# A helical minibinder against glycine cleavage system H protein

The target was the glycine cleavage system H protein from Thoracicalcarea.

Target sequence: MASVGVRAVCALRTFTPTCFSRLQNGLSRNFQFAVQRNLSVSHRVFADLKYTEQHEWVRLDGAVGTVGITAKAAESMGDLVYVEIAEPGLEVDQGDECGSVESVKAVSDIYAPVSGKITDRNTDLSDTPELVNQDPYGEQGWLFKIELSKPEELDALMTEEQYTAFITEE

Starting binder: SEEIERLYEETIAEYENVKRTKEELFEKLKEIIKSPNKDKEHEKEKERIQKDLQELFRLRLILRKMIKKLEKLLQ

Modelled complex:
Amino acid sequence: MASVGVRAVCALRTFTPTCFSRLQNGLSRNFQFAVQRNLSVSHRVFADLKYTEQHEWVRLDGAVGTVGITAKAAESMGDLVYVEIAEPGLEVDQGDECGSVESVKAVSDIYAPVSGKITDRNTDLSDTPELVNQDPYGEQGWLFKIELSKPEELDALMTEEQYTAFITEE
Amino acid sequence: SEEIERLYEETIAEYENVKRTKEELFEKLKEIIKSPNKDKEHEKEKERIQKDLQELFRLRLILRKMIKKLEKLLQ
């Protein structure tokens, strides 16, 4: 809805109407750029990660979660050579096996961090599995997307601070 | 029940066989990936192995669900 967009625009309300009009005429490109930056900050806040003890992360965007493995897990494995993800359409319960990541030295199963229906998988990983190592939290290294059926399950997952403490005490 | 226990043991054995077959195919995949040859025949073989691995993975997930159900019945 409009509440996040209104807050980003509110950062520009400090200008008077006359001052705002002059800035638009002379700085219209800069105004558009500033709005994009504010939207990016808002996106980051809504996309805060949740973590499992099995080193999966989930980023929520509406009803759809994007799932991957953490940088720590990817570093521990070494460069991946093969990635398995269940086909889109599969319904899973929290904790069900739904994939695996494999390197020359290790194999790690991937467990669903939340219950839901898998809607997409990262097909770039068939040819270039090391993208997981190179960009574990980004747009190239994610594993699959899941439409959550029980969004309350996120409350039991670790925050970034809790996960950082978890892996430090290992 | 003896029938459930037998089915459980058979399902475990099949699960382990699927895992073993996957390991064999994965070793073949690693050899193909390490090869400098990228011709059409190697790409076809890579795709064939990847398809077989995906089918074994699907079967493994089915077997794991069966194992969990059988374990609940044996309680």
């Amino acid at each position: 809805m409009a509440s996040v967009g209104v807050r980003a625009v509110c950062a520009l309300r400090t200008f008077t109407p006359t001052c705002f009009s002059r800035l638009q005429n002379g700085l219209s490109r800069n105004f558009q750029f500033a709005v994009q930056r504010n939207l990016s900050v808002s996106h980051r806040v809504f996309a805060d990660l949740k973590y499992t003890e099995q080193h999966e992360w989930v980023r929520l965007d509406g009803a759809v979660g994007t799932v991957g493995i953490t940088a720590k897990a990817a570093e521990s494995m070494g460069d991946l050579v093969y990635v398995e993800i269940a086909e889109p359409g599969l319904e899973v319960d929290q904790g069900d096996e739904c994939g695996s990541v494999e390197s020359v030295k290790a194999v790690s199963d991937i467990y669903a961090p939340v219950s839901g229906k898998i809607t997409d998988r990262n097909t770039d990983l068939s040819d270039t599995p090391e993208l997981v190592n190179q960009d574990p939290y980004g747009e190239q290294g994610w594993l699959f997307k899941i439409e959550l059926s029980k969004p309350e399950e996120l409350d039991a997952l670790m925050t970034e601070e809790q996960y950082t403490a978890f892996i430090t005490e290992e | 029940s003896e029938e459930i226990e037998r089915l459980y043991e058979e399902t475990i054995a099949e699960y382990e066989n699927v895992k073993r077959t996957k390991e064999e195919l994965f070793e073949k995949l690693k050899e193909i990936i390490k090869s400098p040859n990228k011709d059409k025949e190697h790409e076809k073989e890579k795709e064939r192995i990847q398809k077989d691995l995906q089918e074994l993975f699907r079967l493994r997930l089915i077997l794991r669900k069966m194992i969990k159900k059988l374990e609940k019945l044996l309680q």

All structures and binding effects described here were computed, and none was measured.

## The phenylalanines and the acidic surface

The first variant was F26E/L61E. In binder helix 1, Phe26 lay against the target's Val81, Tyr82 and Glu102, while Leu61 in helix 2 touched its Glu97. The variant was predicted to bind far worse, and no reliable complex emerged. Both changes put negative charge near target glutamates, so repulsion and lost packing were plausible causes, though neither change could be singled out.

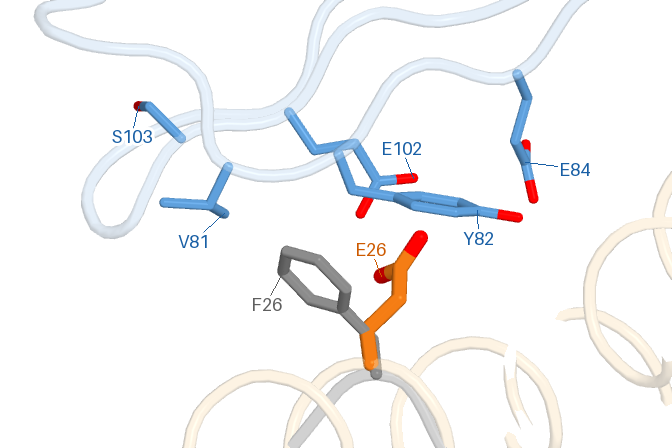
F26E, overlaid on the earlier pose near the target's Val81, Tyr82 and Glu102, with the old side chain gray, the new one orange and target residues blue. The close-ups each come from a single predicted structure, whose polar contacts are dashed; only those that persist from model to model count as bonds in the text.

Q50M/F57I altered helix 2, where Gln50 hydrogen-bonded to the backbone of the target's Ser126 and Phe57 covered its Glu84, Ile85, Ala86, Cys98 and Gly99. The pair was computed to be strongly unfavorable, leaving the binder's placement uncertain. Methionine lacks glutamine's amide and isoleucine lacks a broad ring; either loss could have mattered.

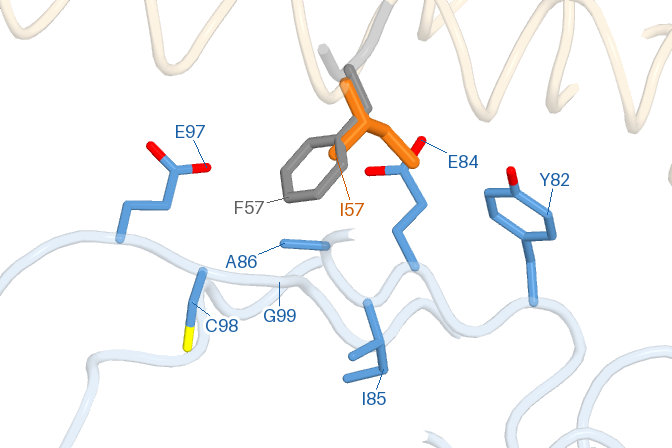
F57I, overlaid on the earlier pose beside the target's Glu84, Ile85, Ala86, Cys98 and Gly99.

In I33R/R64Y, one change replaced Ile33 of helix 1, which only grazed the target's Val81, and the other replaced Arg64 of helix 2, which formed a salt bridge with its Glu97. Predicted binding was much weaker, with no dependable pose. Charge beside a nonpolar valine, loss of the ion pair, or both may have been responsible.

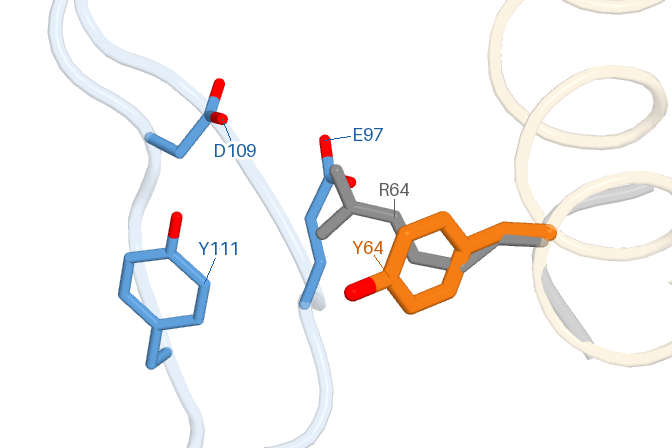
R64Y, overlaid on the earlier pose near the target's Glu97, Asp109 and Tyr111.

K22R exchanged the helix 1 lysine that paired with the target's Glu102. It was computed to be about neutral, and the starting binder remained the working design. Arginine kept the salt bridge, suggesting that either cation could serve. As the pose shifted, binder Lys65 gained a hydrogen bond to the backbone of target Glu91, while binder Arg60 lost its pairing with target Glu84.

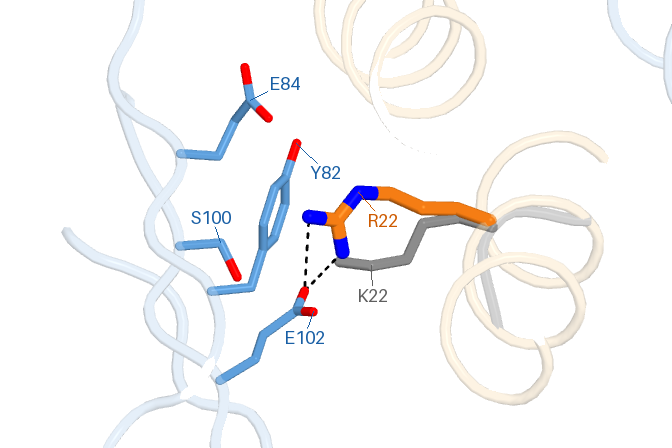
K22R near the target's Glu84 and Glu102, with the old binder overlaid on the new pose.

F26W enlarged the ring that met the target's Val81, Tyr82 and Glu102. This variant was predicted to bind far more weakly and could not be placed with confidence. Tryptophan's fused rings may have fitted poorly in the space phenylalanine occupied.

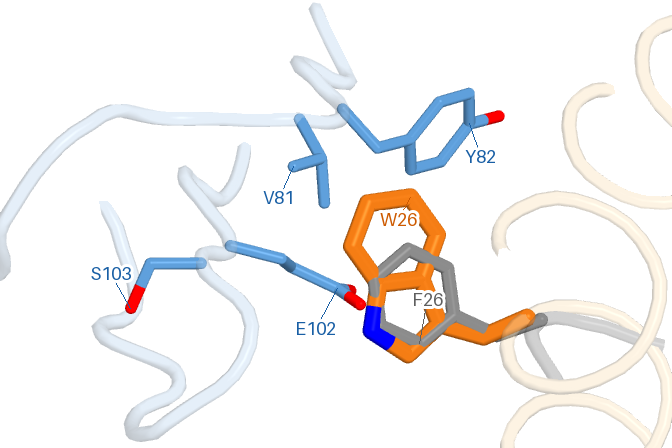
F26W, overlaid on the earlier pose beside the target's Val81, Tyr82 and Glu102.

F57V changed only the binder ring spanning the target's Glu84 to Ala86, Cys98 and Gly99. The computed effect was strongly unfavorable, and the binding arrangement became uncertain. A short, branched side chain probably could not cover this patch, which also fitted the earlier variant containing isoleucine here.

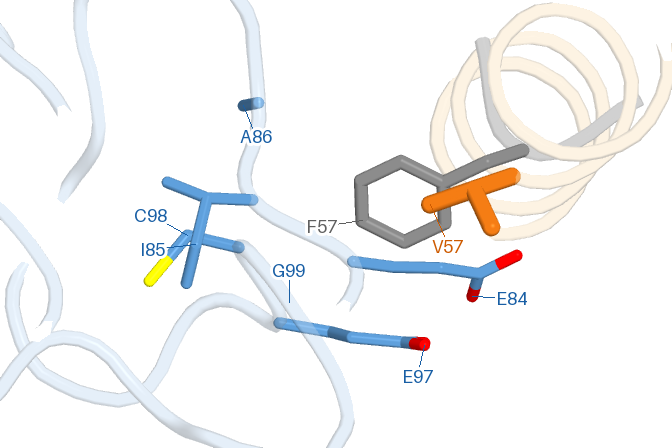
F57V, overlaid on the earlier pose near the target's Glu84, Ala86, Cys98 and Gly99.

F26Y added a hydroxyl to the binder ring facing the target's Val81, Tyr82 and Glu102. The variant was predicted to bind much worse, again without a trustworthy pose. The hydroxyl may have lacked room or a hydrogen-bonding partner.

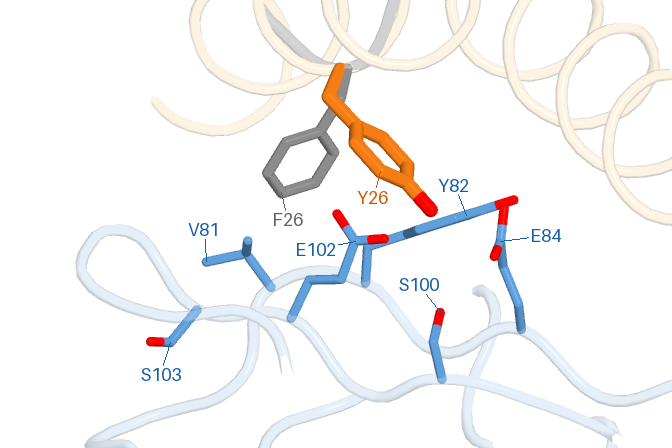
F26Y, overlaid on the earlier pose beside the target's Val81, Tyr82 and Glu102.

## Around the target's Val81, Tyr82 and Val104

K30I replaced a helix 1 lysine that rested against Val104, in a target loop. The variant was predicted to bind more tightly and became the working design. Ile30 touched the same valine in a shifted pose. A wholly nonpolar side chain probably suited that partner better than one ending in a charge.

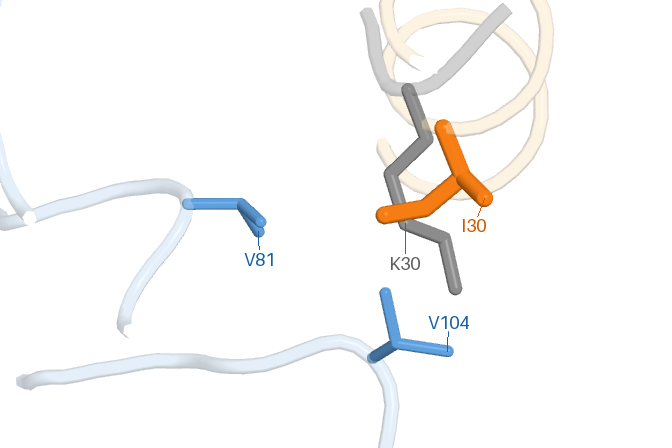
K30I beside the target's Val81 and Val104.

L29F/Q50K changed one residue in each helix. In the working design, both Leu29 and Gln50 leaned on the target's Tyr82. The pair was computed to be favorable and was carried forward with Ile30. Phe29 now met the target's Val81, while Lys50 hydrogen-bonded to the backbone of its Ser126 and formed a salt bridge with its Asp127.

The pose moved as well: binder Tyr15 hydrogen-bonded to target Glu97, binder Phe26 met target Tyr82, and binder Arg58 paired with target Glu87, although binder Arg60 lost its bridge to target Glu84. Extra packing and complementary charge could both have helped, and their shares could not be separated.

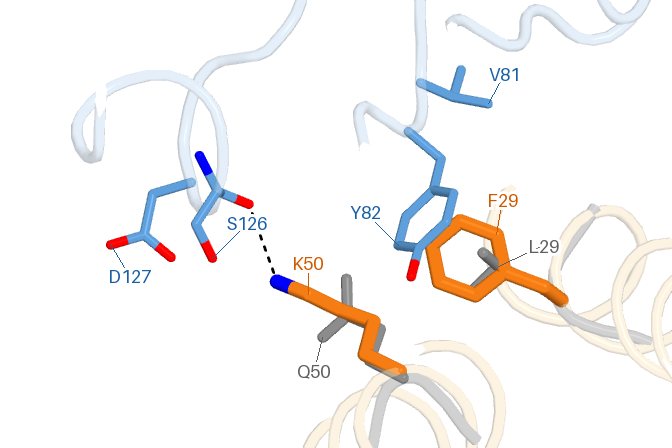
L29F/Q50K near the target's Val81, Tyr82, Ser126 and Asp127, with the old binder overlaid on the new pose.

## The arginines of helix 2

R58M removed the binder's salt bridge to Glu87, in a target loop. Predicted binding was about the same, so the change was not kept. Met58 lay against the target's Ala86 and Glu87. In the altered pose, binder Lys22 paired with target Glu84 and binder Lys50 added hydrogen bonds, while the binder's Tyr15, Ile30 and Lys68 lost contacts. These gains and losses may have balanced.

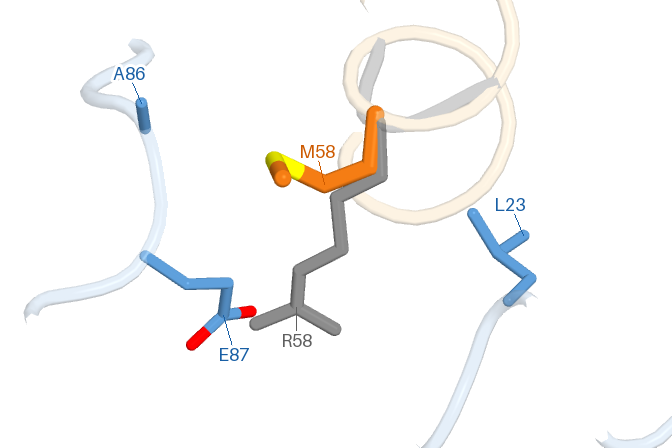
R58M beside the target's Ala86 and Glu87, with the old binder overlaid on the new pose.

R60S shortened the binder arginine that bridged the target's Glu97 and Asp109. This too was computed to be roughly neutral, and Arg60 stayed. Serine made no lasting contact, but the pose adjusted so that the binder's Lys19 and Lys22 paired with the target's Glu97 and Glu84, respectively. Nearby cations apparently could compensate on this acidic surface.

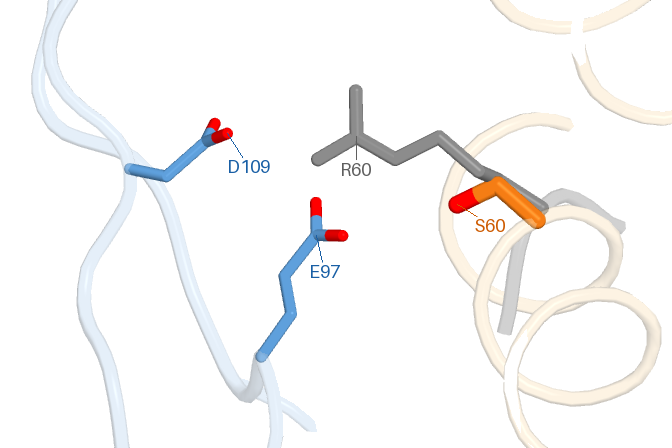
R60S near the target's Glu97 and Asp109.

## Along helix 1

F26W was tried again, now alongside Phe29, Ile30 and Lys50, with Phe26 touching the target's Val81, Tyr82 and Glu102. The variant was predicted to bind worse than the working design. This time a pose was obtained and tryptophan reached the same partners, but the binder shifted and its Arg58 lost the bridge to target Glu87. The larger ring may have been accommodated at the expense of the surrounding fit.

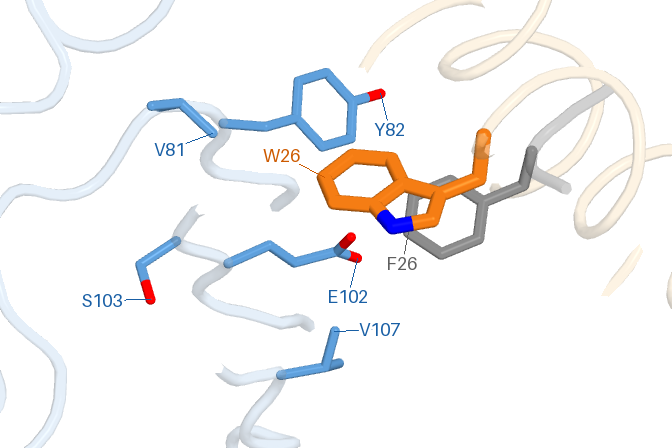
F26W beside the target's Val81, Tyr82 and Glu102.

F26V put a smaller side chain in place of the ring on the target's Val81, Tyr82 and Glu102. It was computed to be unfavorable. Val26 reached only Glu102, and a new hydrogen bond from binder Lys22 to target Ser100 apparently did not make up for the lost packing. With both larger and smaller replacements faring worse, the site seemed to select for phenylalanine's shape.

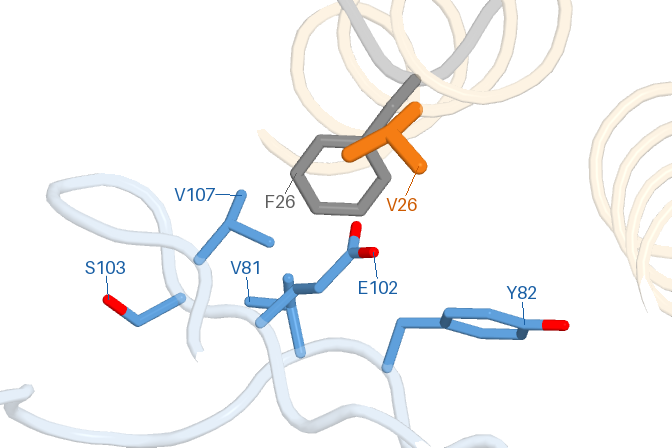
F26V near the target's Val81, Tyr82 and Glu102.

N17G replaced a binder asparagine with no persistent target contact. Predicted binding was essentially unchanged, and the change was dropped. The pose shifted, but glycine made no steady contact either. Glycine often destabilizes helices, yet no penalty was evident here.

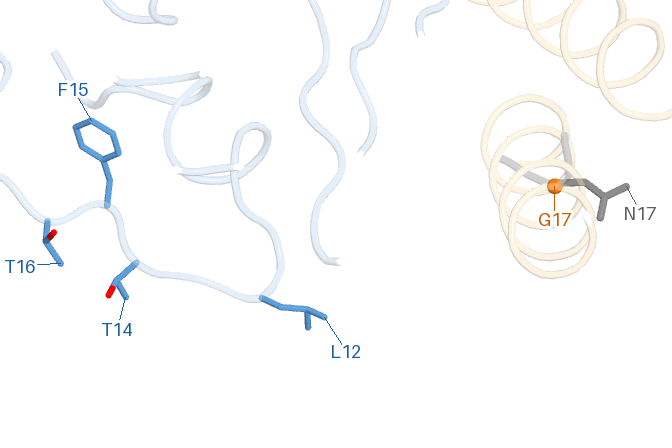
N17G with the target's Leu12, Thr14, Phe15 and Thr16.

## The binder's side chains near the target's Tyr82

L53F changed the helix 2 leucine that lay against Tyr82, on a target strand. The variant was predicted to bind far more tightly and became the working design. Phe53 kept the same partner, and binder Arg64 settled against target Glu97. The shift also separated the binder's Phe26, Phe57 and Leu61 from the target's Tyr82, Ile85 and Ala86, respectively. Since contacts were lost overall, the gain may have come from the quality of the fit between the two aromatic rings.

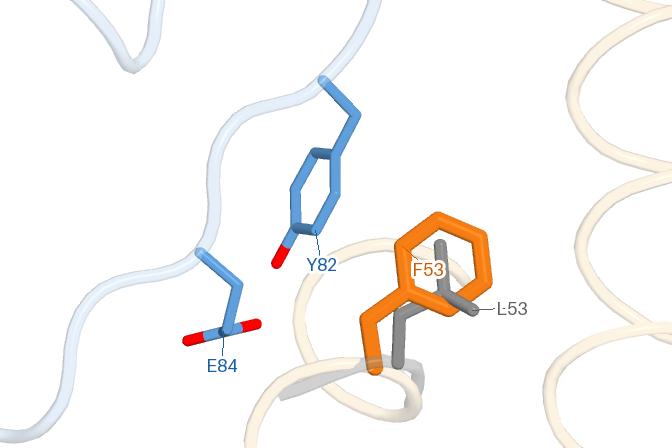
L53F beside the target's Tyr82 and Glu84, with the old binder overlaid on the new pose.

R20I/F26Y combined two helix 1 changes. Arg20 had no regular target partner, and Phe26 now touched the target's Val81 and Glu102. The pair was computed to be strongly unfavorable and gave no reliable complex. The earlier result for F26Y alone made tyrosine the likelier cause, although R20I could have contributed.

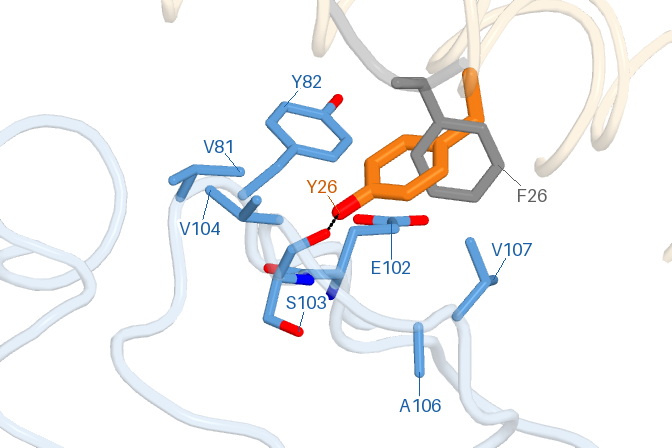
F26Y near the target's Val81, Tyr82 and Glu102.

F53I replaced the binder ring on the target's Tyr82 with a branched aliphatic side chain. The variant was predicted to bind far more weakly and was set aside. Ile53 still touched Tyr82, and binder Phe26 regained its contact there, while binder Arg64 no longer lay against target Glu97. Both leucine and isoleucine reached the tyrosine yet fared much worse than phenylalanine, supporting the inference that a broad, flat ring mattered.

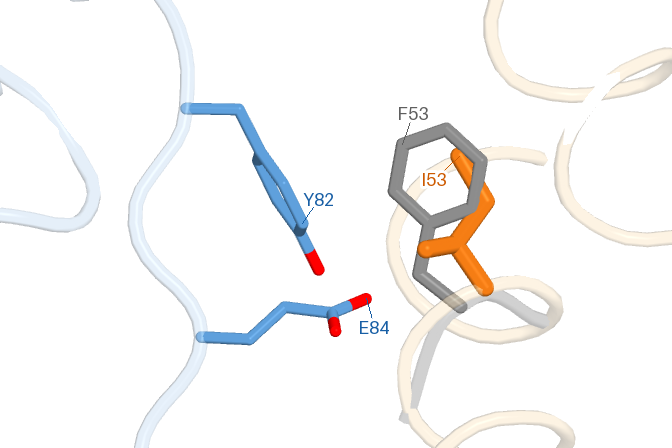
F53I beside the target's Tyr82 and Glu84, with the old binder overlaid on the new pose.

## What the predictions favored

The best design carried L29F/K30I/Q50K/L53F. It was predicted to bind far better than the starting binder, with a confidently modelled interface.

Final binder: SEEIERLYEETIAEYENVKRTKEELFEKFIEIIKSPNKDKEHEKEKERIKKDFQELFRLRLILRKMIKKLEKLLQ

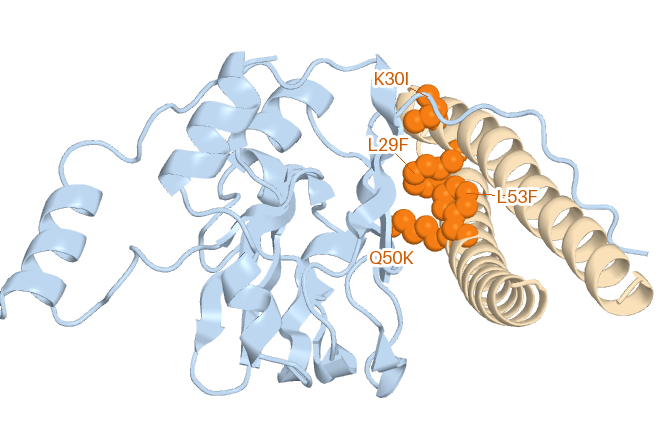
The final complex, with the target pale blue, the binder pale orange and the side chains that differ from the start as orange spheres.

The predictions favored a core of binder phenylalanines: Phe26 on the target's Val81 and Glu102, Phe53 on its Tyr82, and Phe57 across its Glu84, Ala86, Cys98 and Gly99. Nonpolar side chains flanked this core, with binder Ile30 on target Val104 and binder Ile33 on target Val81. Phe29 and Lys50 were favored only as a pair; in the final model, Lys50 bonded to the backbone of target Ser126 and Phe29 had no steady target contact.

Positive binder residues complemented the acidic surroundings: Lys22 at the target's Glu102, Arg60 at its Glu97 and Asp109, and Lys68 at its Asp93 and Asp96. The binder's Tyr15, Leu61 and Arg64 also met target Glu97. The charged positions tested singly were forgiving, as 22 accepted arginine and 58 or 60 could give up its charge.

The predictions argued against small branched side chains at binder positions 26, 53 and 57, and against tryptophan or tyrosine at 26. Less directly, they cautioned against placing acidic residues opposite the target's glutamates.